The target is Photosystem I iron-sulfur center, from Planctomycetota: MNPLGELPVLDVARCTGCGDCVTACPADCLAMGGPRPWLPRPRDCVSCSVCELVCPTDAIRLKSIGG

The starting antibody Fv, with its heavy chain (HC) and light chain (LC) each numbered sequentially: VH: QVQLVQSGAEVKKPGSSVKVSCKASGYTFDYYEISWVRQAPGQGLEYLGYIMPIVNIINYNDKFKGRVTITADKSTSTAYMELSSLRSEDTAVYYCARSPMSGHRPELQVWGQGTMVTVSS VL: DVVMTQSPLSLPVTLGQPASISCRSSQSRRRSSGRSYLYWFQQRPGQSPRRLIYKVSNRDSGVPDRFSGSGSGTDFTLKISRVEAEDVGVYYCMQRLGLSLTFGQGTKLEIK

Here is the predicted structure of the unmutated complex.
Amino acid sequence: MNPLGELPVLDVARCTGCGDCVTACPADCLAMGGPRPWLPRPRDCVSCSVCELVCPTDAIRLKSIGG
Amino acid sequence: QVQLVQSGAEVKKPGSSVKVSCKASGYTFDYYEISWVRQAPGQGLEYLGYIMPIVNIINYNDKFKGRVTITADKSTSTAYMELSSLRSEDTAVYYCARSPMSGHRPELQVWGQGTMVTVSS
Amino acid sequence: DVVMTQSPLSLPVTLGQPASISCRSSQSRRRSSGRSYLYWFQQRPGQSPRRLIYKVSNRDSGVPDRFSGSGSGTDFTLKISRVEAEDVGVYYCMQRLGLSLTFGQGTKLEIK
């Protein structure tokens, strides 16, 4: 179980559709759905924040699901 | 209690290698970055690289790429940094430091005690 | 390649007086959200570094409120409202840009 308990959340207005977050995800838990990323395998996420760190427009961020 | 305990001081000859260990306790090792930073006598802090153990992602400072190898052993909760082809200017205290991988959380919050590496003929 | 430049490099201060340390990045990483990955560390003589401030202005747990951080874009400041004897040491800014980290040269704070 992932002790950090955080998942990537997209701010659609900021997203340019570049796909950098999907390409960089080391757990392969993100995918492109047309011009935007989405999270088909949330249970595979390890809350590493790589997607947030590579996003050029700050459109995707890790957030706690329980809170 | 979260701790990072490093291996002891080393004296090395130019051209050799050194491997410094960083044993973690008090938390779930796999889910936190371990970064390596050094400090030559009287000088500032210099970033070497880091590892994210759960996903085995390693980033190196380009200045040291080719000479630095960073690894982790999840079964022993220990990170390692190896510096090869040592020179006198590599004489420094080498630190490991931990941060959560999440970008909204603090980085380099917990530091090891440091390992003095002296390179002399 | 990002260079973090601190000013001053040496800062003698009278006890009880304010101190201010500047950090400038050669490259702006402030995005449309206004977030910056800028951190401040304190290293007391003979000790490992200790983080004081994360993400520009957030104090770490246990850091006295006389320490504050501010700034945006390429220009950042650490302030100590009233310097105490225990504040002697070297202060470093650090910026995280993508997956990489860069430290400033350090500012040595001394009591004069």
């Amino acid at each position: 179980m992932n002790p950090l308990g955080e998942l990537p959340v997209l701010d659609v207005a900021r997203c340019t559709g570049c796909g950098d977050c999907v390409t960089a995800c080391p757990a392969d838990c993100l995918a492109m759905g047309g011009p935007r990323p989405w999270l088909p395998r949330p249970r595979d996420c390890v809350s590493c924040s790589v997607c947030e760190l590579v996003c050029p427009t700050d459109a995707i961020r890790l957030k706690s699901i329980g809170g | 209690q979260v701790q990072l305990v490093q291996s002891g001081a080393e004296v090395k000859k130019p051209g050799s290698s050194v491997k410094v260990s960083c044993k973690a306790s008090g938390y779930t090792f796999d889910y936190y970055e371990i970064s390596w930073v050094r400090q030559a006598p009287g000088q500032g802090l210099e970033y070497l690289g880091y590892i994210m153990p759960i996903v085995n992602i390693i980033n190196y400072n380009d200045k040291f790429k080719g000479r630095v190898t960073i690894t982790a052993d999840k079964s022993t909760s220990t990170a390692y940094m190896e510096l090869s082809s040592l020179r006198s200017e590599d004489t420094a205290v080498y630190y490991c430091a931990r941060s959560p991988m999440s970008g909204h959380r603090p980085e380099l919050q917990v530091w090891g005690q440091g390992t003095m590496v002296t390179v002399s003929s | 390649d990002v260079v973090m430049t601190q000013s001053p490099l040496s800062l003698p201060v009278t006890l009880g007086q304010p101190a201010s340390i500047s950090c400038r990045s050669s490259q702006s990483r402030r995005r449309s959200s206004g977030r910056s990955y800028l951190y401040w560390f304190q290293q007391r003589p003979g000790q490992s570094p200790r983080r004081l401030i994360y993400k520009v202005s957030n104090r770490d747990s246990g850091v006295p409120d006389r320490f504050s951080g501010s700034g945006s874009g390429t220009d950042f400041t650490l302030k100590i409202s009233r310097v105490e004897a225990e504040d002697v040491g070297v202060y470093y800014c650090m910026q995280r840009l993508g997956l990489s980290l860069t430290f400033g040269q350090g500012t040595k704070l001394e009591i004069k």

All structures and binding effects here are computed, not measured.

Is the variant with HC Y31→L, HC H104→K and LC G98→I worth pursuing for binding? No, it is predicted to bind worse than the starting design. Originally, HC Y31 rests on target N2, P3 and V46, HC H104 hydrogen-bonds to target E6, and LC G98 grazes target L53. The variant cannot be placed reliably on the target, so contacts cannot explain the loss or assign it to one mutation.

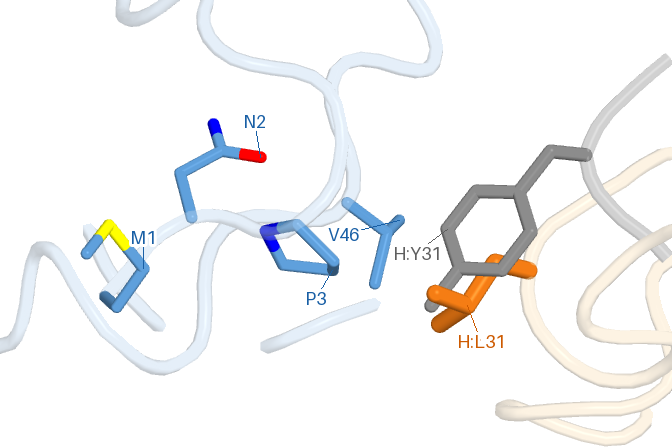
HC Y31→L near target N2, P3 and V46, with the old side chain gray, the new one orange and target residues blue. Here and below, any dashes link polar atoms that lie close in one sampled model; the discussion ignores those that don't recur across predictions.

Would LC R30→Y make a stronger or a weaker candidate? Neither; it is predicted to match the parent, meaning the best design so far, which stays in place. In CDR-L1, the arginine has no lasting contact and the tyrosine only brushes target L53. Elsewhere, HC H104 and R105 lose bonds to target E6, while HC G103 and R105 form new hydrogen bonds that may compensate.

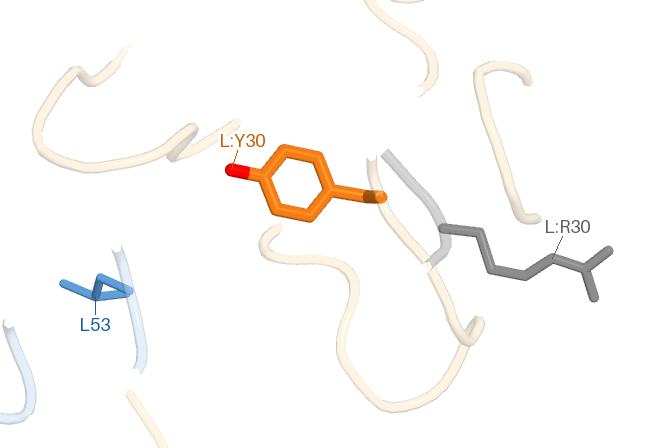
LC R30→Y near target L53.

What is the verdict on HC S102→N? Neutral, by prediction. Both small polar side chains hydrogen-bond to target E6 from CDR-H3, which may make them interchangeable. Losses elsewhere, including the salt bridge from LC R35 to target E52, carry no evident cost.

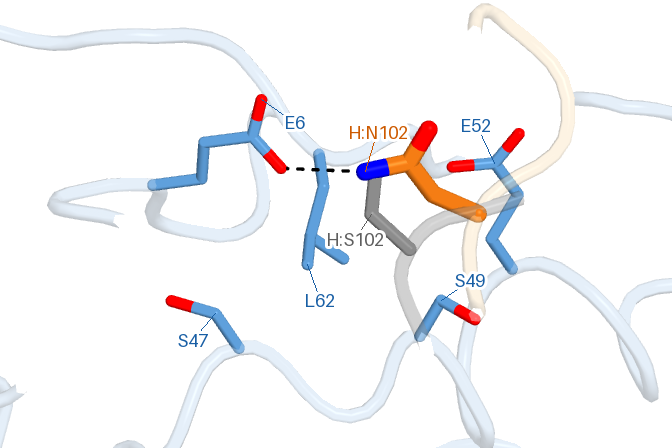
HC S102→N with target E6, S47 and S49.

Is LC R31→Y worth pursuing? Not for binding, which is modelled as unchanged. This CDR-L1 position keeps its packing against target D58, while its hydrogen bond moves from the backbone of target C55 to that of L53. HC H104 and R105 again lose their bonds to target E6 without a net penalty.

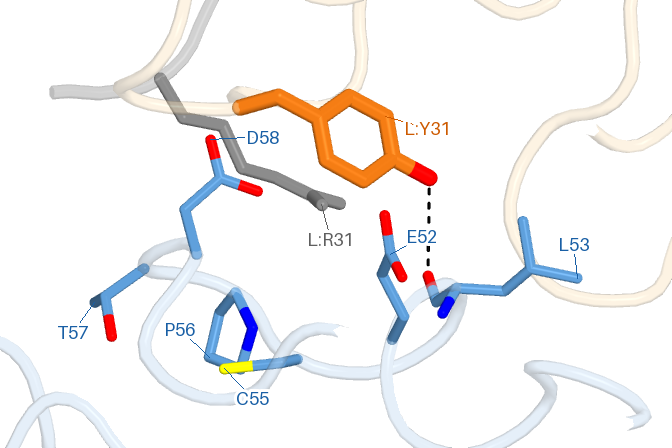
LC R31→Y with target L53, C55 and D58.

Would HC I57→F make a stronger or a weaker candidate? Stronger, the prediction suggests, and it becomes the parent. The CDR-H2 isoleucine lies against target P26, whereas phenylalanine also reaches target V50. Nearby, HC M52 gains contact with target C48, and HC V55 with target V46. The larger ring probably covers this nonpolar patch more fully.

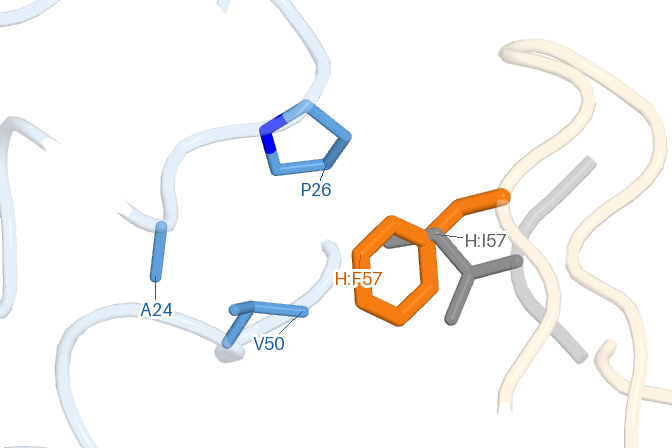
HC I57→F with target A24, P26 and V50.

What is the verdict on LC R35→E? Its computed effect is neutral. In the parent, this CDR-L1 arginine presses against target R61, bringing positive charges together. Glutamate removes the repulsion but hardly reaches that residue, so lost packing may cancel the relief. HC Y31 also loses touch with target N2.

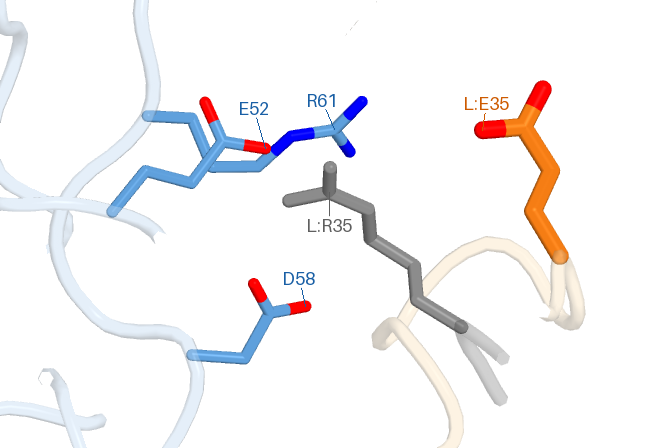
LC R35→E with target E52, D58 and R61.

Is HC G103→V worth pursuing? Yes, it is predicted to bind better and is carried forward. The glycine's backbone hydrogen-bonds to target E6. With valine, the backbone bonds to target S49 instead, and the residue packs against target S49 and L53. HC H104 also gains a hydrogen bond to target E52. Valine adds nonpolar surface and restricts the backbone, which may settle CDR-H3 against the target helix.

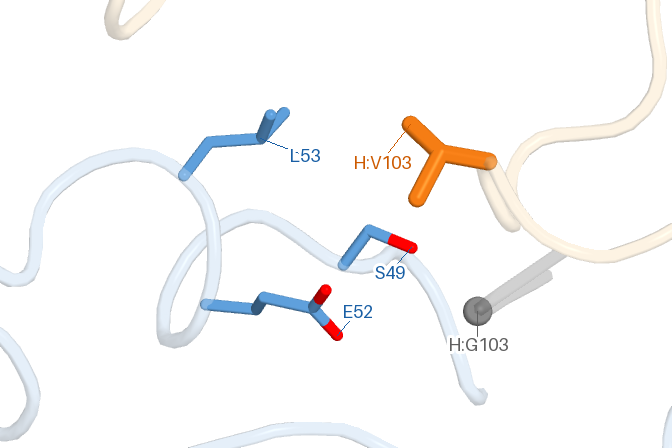
HC G103→V with target S49, E52 and L53, the old binder overlaid on the new pose.

Would HC F57→K make a stronger or a weaker candidate? Weaker, by prediction, so phenylalanine stays. Lysine still meets target P26 but loses V50, and a new hydrogen bond from LC R29 to the target C55 backbone does not make up for it. Like isoleucine, lysine seems unable to span this patch, and it also brings a charge to a nonpolar surface.

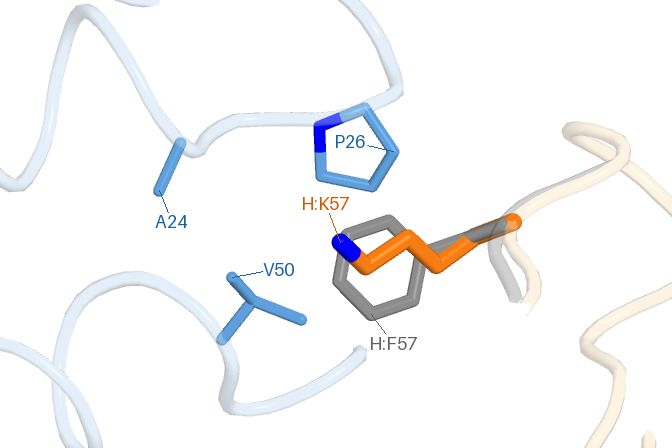
HC F57→K with target A24, P26 and V50.

What is the verdict on LC R35→K? Neutral, as modelled. In the current parent, the arginine forms salt bridges with target E52 and D58. Lysine gives these up while staying against the like-charged target R61. Since glutamate is tolerated here too, the bridges appear to contribute little overall.

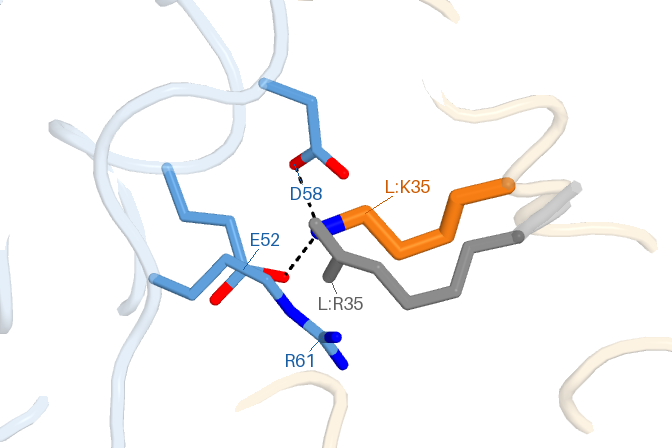
LC R35→K with target E52, D58 and R61.

Is the variant with HC M101→I, HC R105→H and LC L97→R worth pursuing? No, it is expected to bind worse. HC I101 keeps methionine's contacts with target V46 and C48, adding packing on S47 and a backbone hydrogen bond with S49. HC H105 rests on target L4 as arginine does, and LC position 97 has no stable contact either way. The contacts do not explain the decline, and the round isolates none of its mutations.

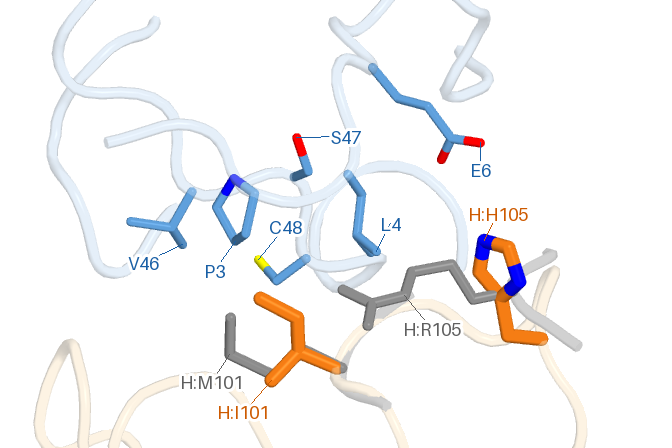
HC M101→I and HC R105→H with target L4, V46, S47 and C48.

Would LC L99→Y make a stronger or a weaker candidate? Weaker, the model suggests. This CDR-L3 leucine nestles against target V50, L53 and V54. Tyrosine hydrogen-bonds to the target A24 backbone but retains only V50 of that group, and HC M52 loses its own contact with target V50. The polar bond seems a poor trade for leucine's fit against the helix.

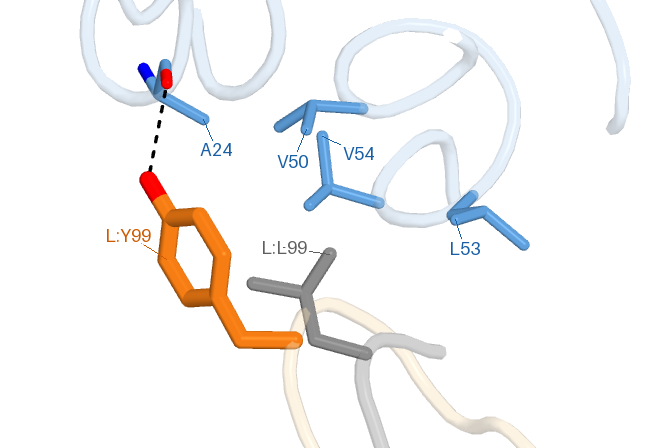
LC L99→Y with target A24, V50, L53 and V54.

What is the verdict on HC Q109→Y? Neutral, by prediction. Neither residue at this CDR-H3 position makes a persistent contact with the target, which probably explains why the added ring makes no difference.

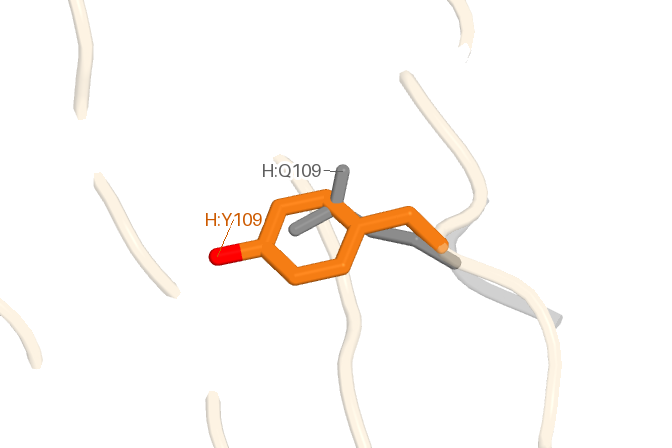
HC Q109→Y, with no target residue near enough to draw.

Is LC G98→R worth pursuing? No, its predicted binding is worse. The CDR-L3 glycine only skims target L53, while arginine packs against target V54 and hydrogen-bonds to its backbone. However, LC Y37 loses its packing on target L53. A bulky residue here may disturb its neighbours, an idea compatible with the first round, though isoleucine is never tested alone.

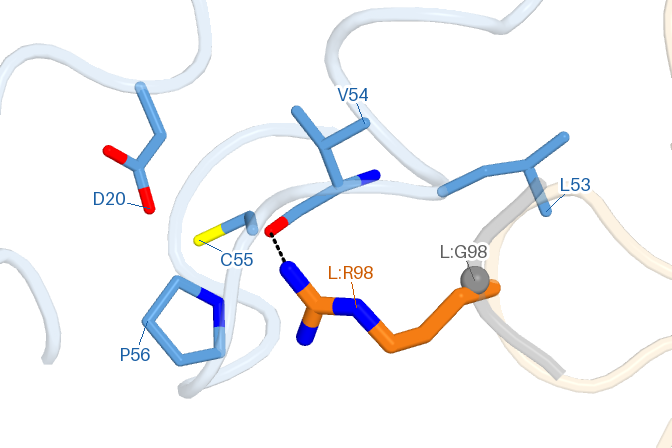
LC G98→R with target L53, V54 and C55.

Would HC I54→P make a stronger or a weaker candidate? Weaker, as computed. The CDR-H2 isoleucine lies against target M1 and V46, and proline holds neither. Its short ring probably lacks the reach, and its constrained backbone may also reshape the loop.

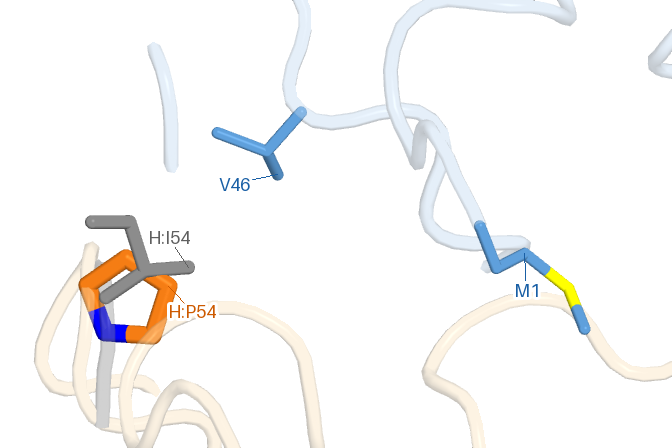
HC I54→P with target M1 and V46.

What is the verdict on HC L108→S, LC R30→Y and LC L101→Y together? Beneficial, by prediction, and all three enter the parent. HC position 108 and LC position 101 have no stable target contact before or after. LC position 30 exchanges a glancing contact with target D58 for equally light ones with C55 and P56, while HC R105 loses its packing on target L4. These contacts do not account for the gain. LC R30→Y alone is neutral in an earlier parent, and no single mutation can take the credit.

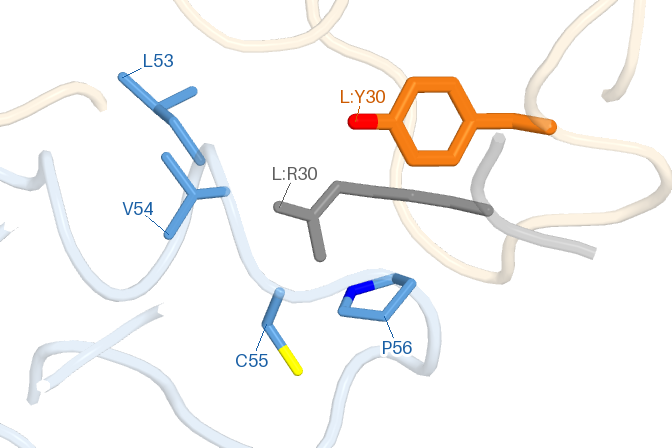
LC R30→Y with target C55 and P56, the old binder overlaid on the new pose.

Is the variant with HC Y31→L, HC S102→Y and HC R105→W worth pursuing? No, it is predicted to bind far worse. HC L31 loses the tyrosine's contact with target P3. HC Y102 replaces serine's hydrogen bond to target E6 with packing on E6 and L62, while HC H104 loses target L62. HC W105, like the arginine, stays at the fringe. Lost contacts and crowding in CDR-H3 may both matter, but their shares cannot be separated.

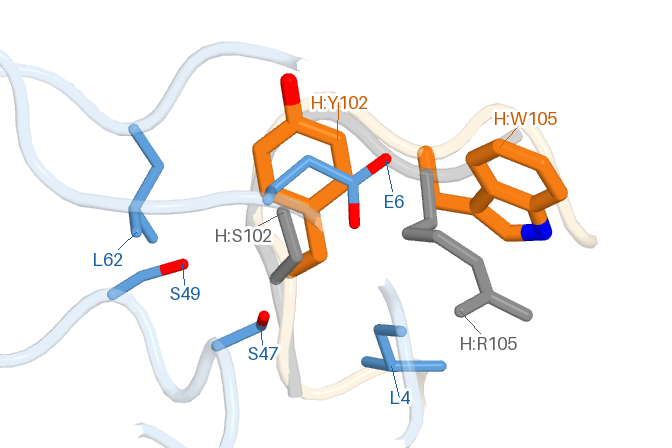
HC S102→Y and HC R105→W with target L4, E6 and L62.

Would HC V55→I make a stronger or a weaker candidate? Weaker, by prediction, so valine stays. In CDR-H2, valine fits against target P26, A27 and V46. Isoleucine loses target A27, and HC M52 loses target V50. Even one extra carbon may be enough to shift this closely fitted loop.

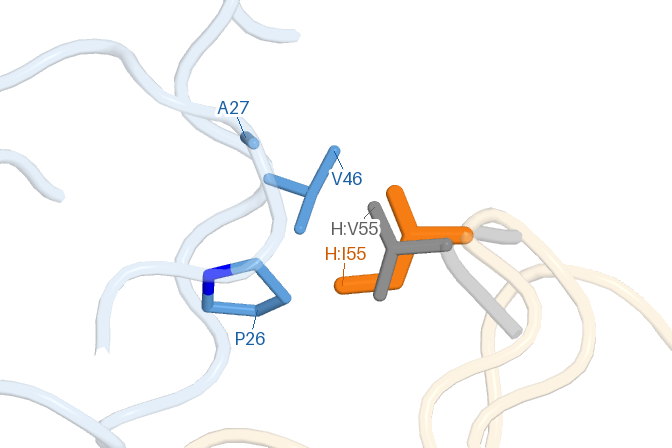
HC V55→I with target P26, A27 and V46.

The best design overall carries HC I57→F, G103→V and L108→S with LC R30→Y and L101→Y. It is predicted to bind far better than the start, with moderate confidence in the modelled interface.

Its sequence is: VH: QVQLVQSGAEVKKPGSSVKVSCKASGYTFDYYEISWVRQAPGQGLEYLGYIMPIVNFINYNDKFKGRVTITADKSTSTAYMELSSLRSEDTAVYYCARSPMSVHRPESQVWGQGTMVTVSS VL: DVVMTQSPLSLPVTLGQPASISCRSSQSRYRSSGRSYLYWFQQRPGQSPRRLIYKVSNRDSGVPDRFSGSGSGTDFTLKISRVEAEDVGVYYCMQRLGLSYTFGQGTKLEIK

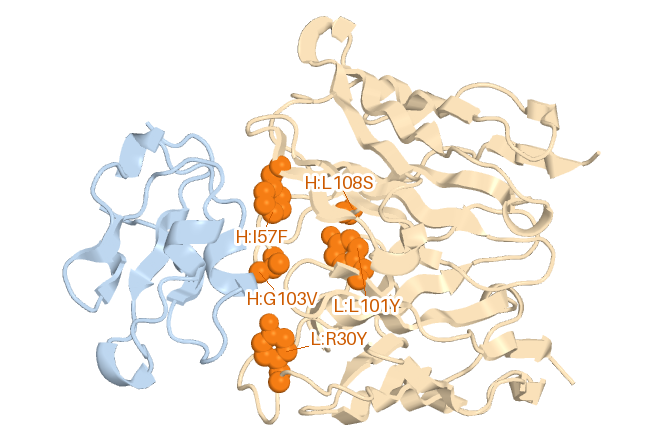
The final complex, with the target pale blue, the binder pale orange and side chains that differ from the start as orange spheres.

Against this target, the predictions favor closely fitted nonpolar side chains over target P26, V46, C48, V50, L53 and V54. That means an aromatic ring at HC 57, valine at HC 55 and 103, isoleucine at HC 54 and leucine at LC 99, with further packing from HC M52 and M101. Around this core, a small polar residue at HC 102 bonds to target E6, while HC H104 and LC Y37 bond to target E52. The charge at LC 35 appears to matter little. HC S108, LC Y30 and LC Y101 are favored as a set, for reasons the contacts leave open.

The predictions argue against lysine at HC 57, proline at HC 54, and extra bulk at HC 55, LC 98 or LC 99. Above all, they favor preserving the nonpolar packing over gaining a hydrogen bond at its expense.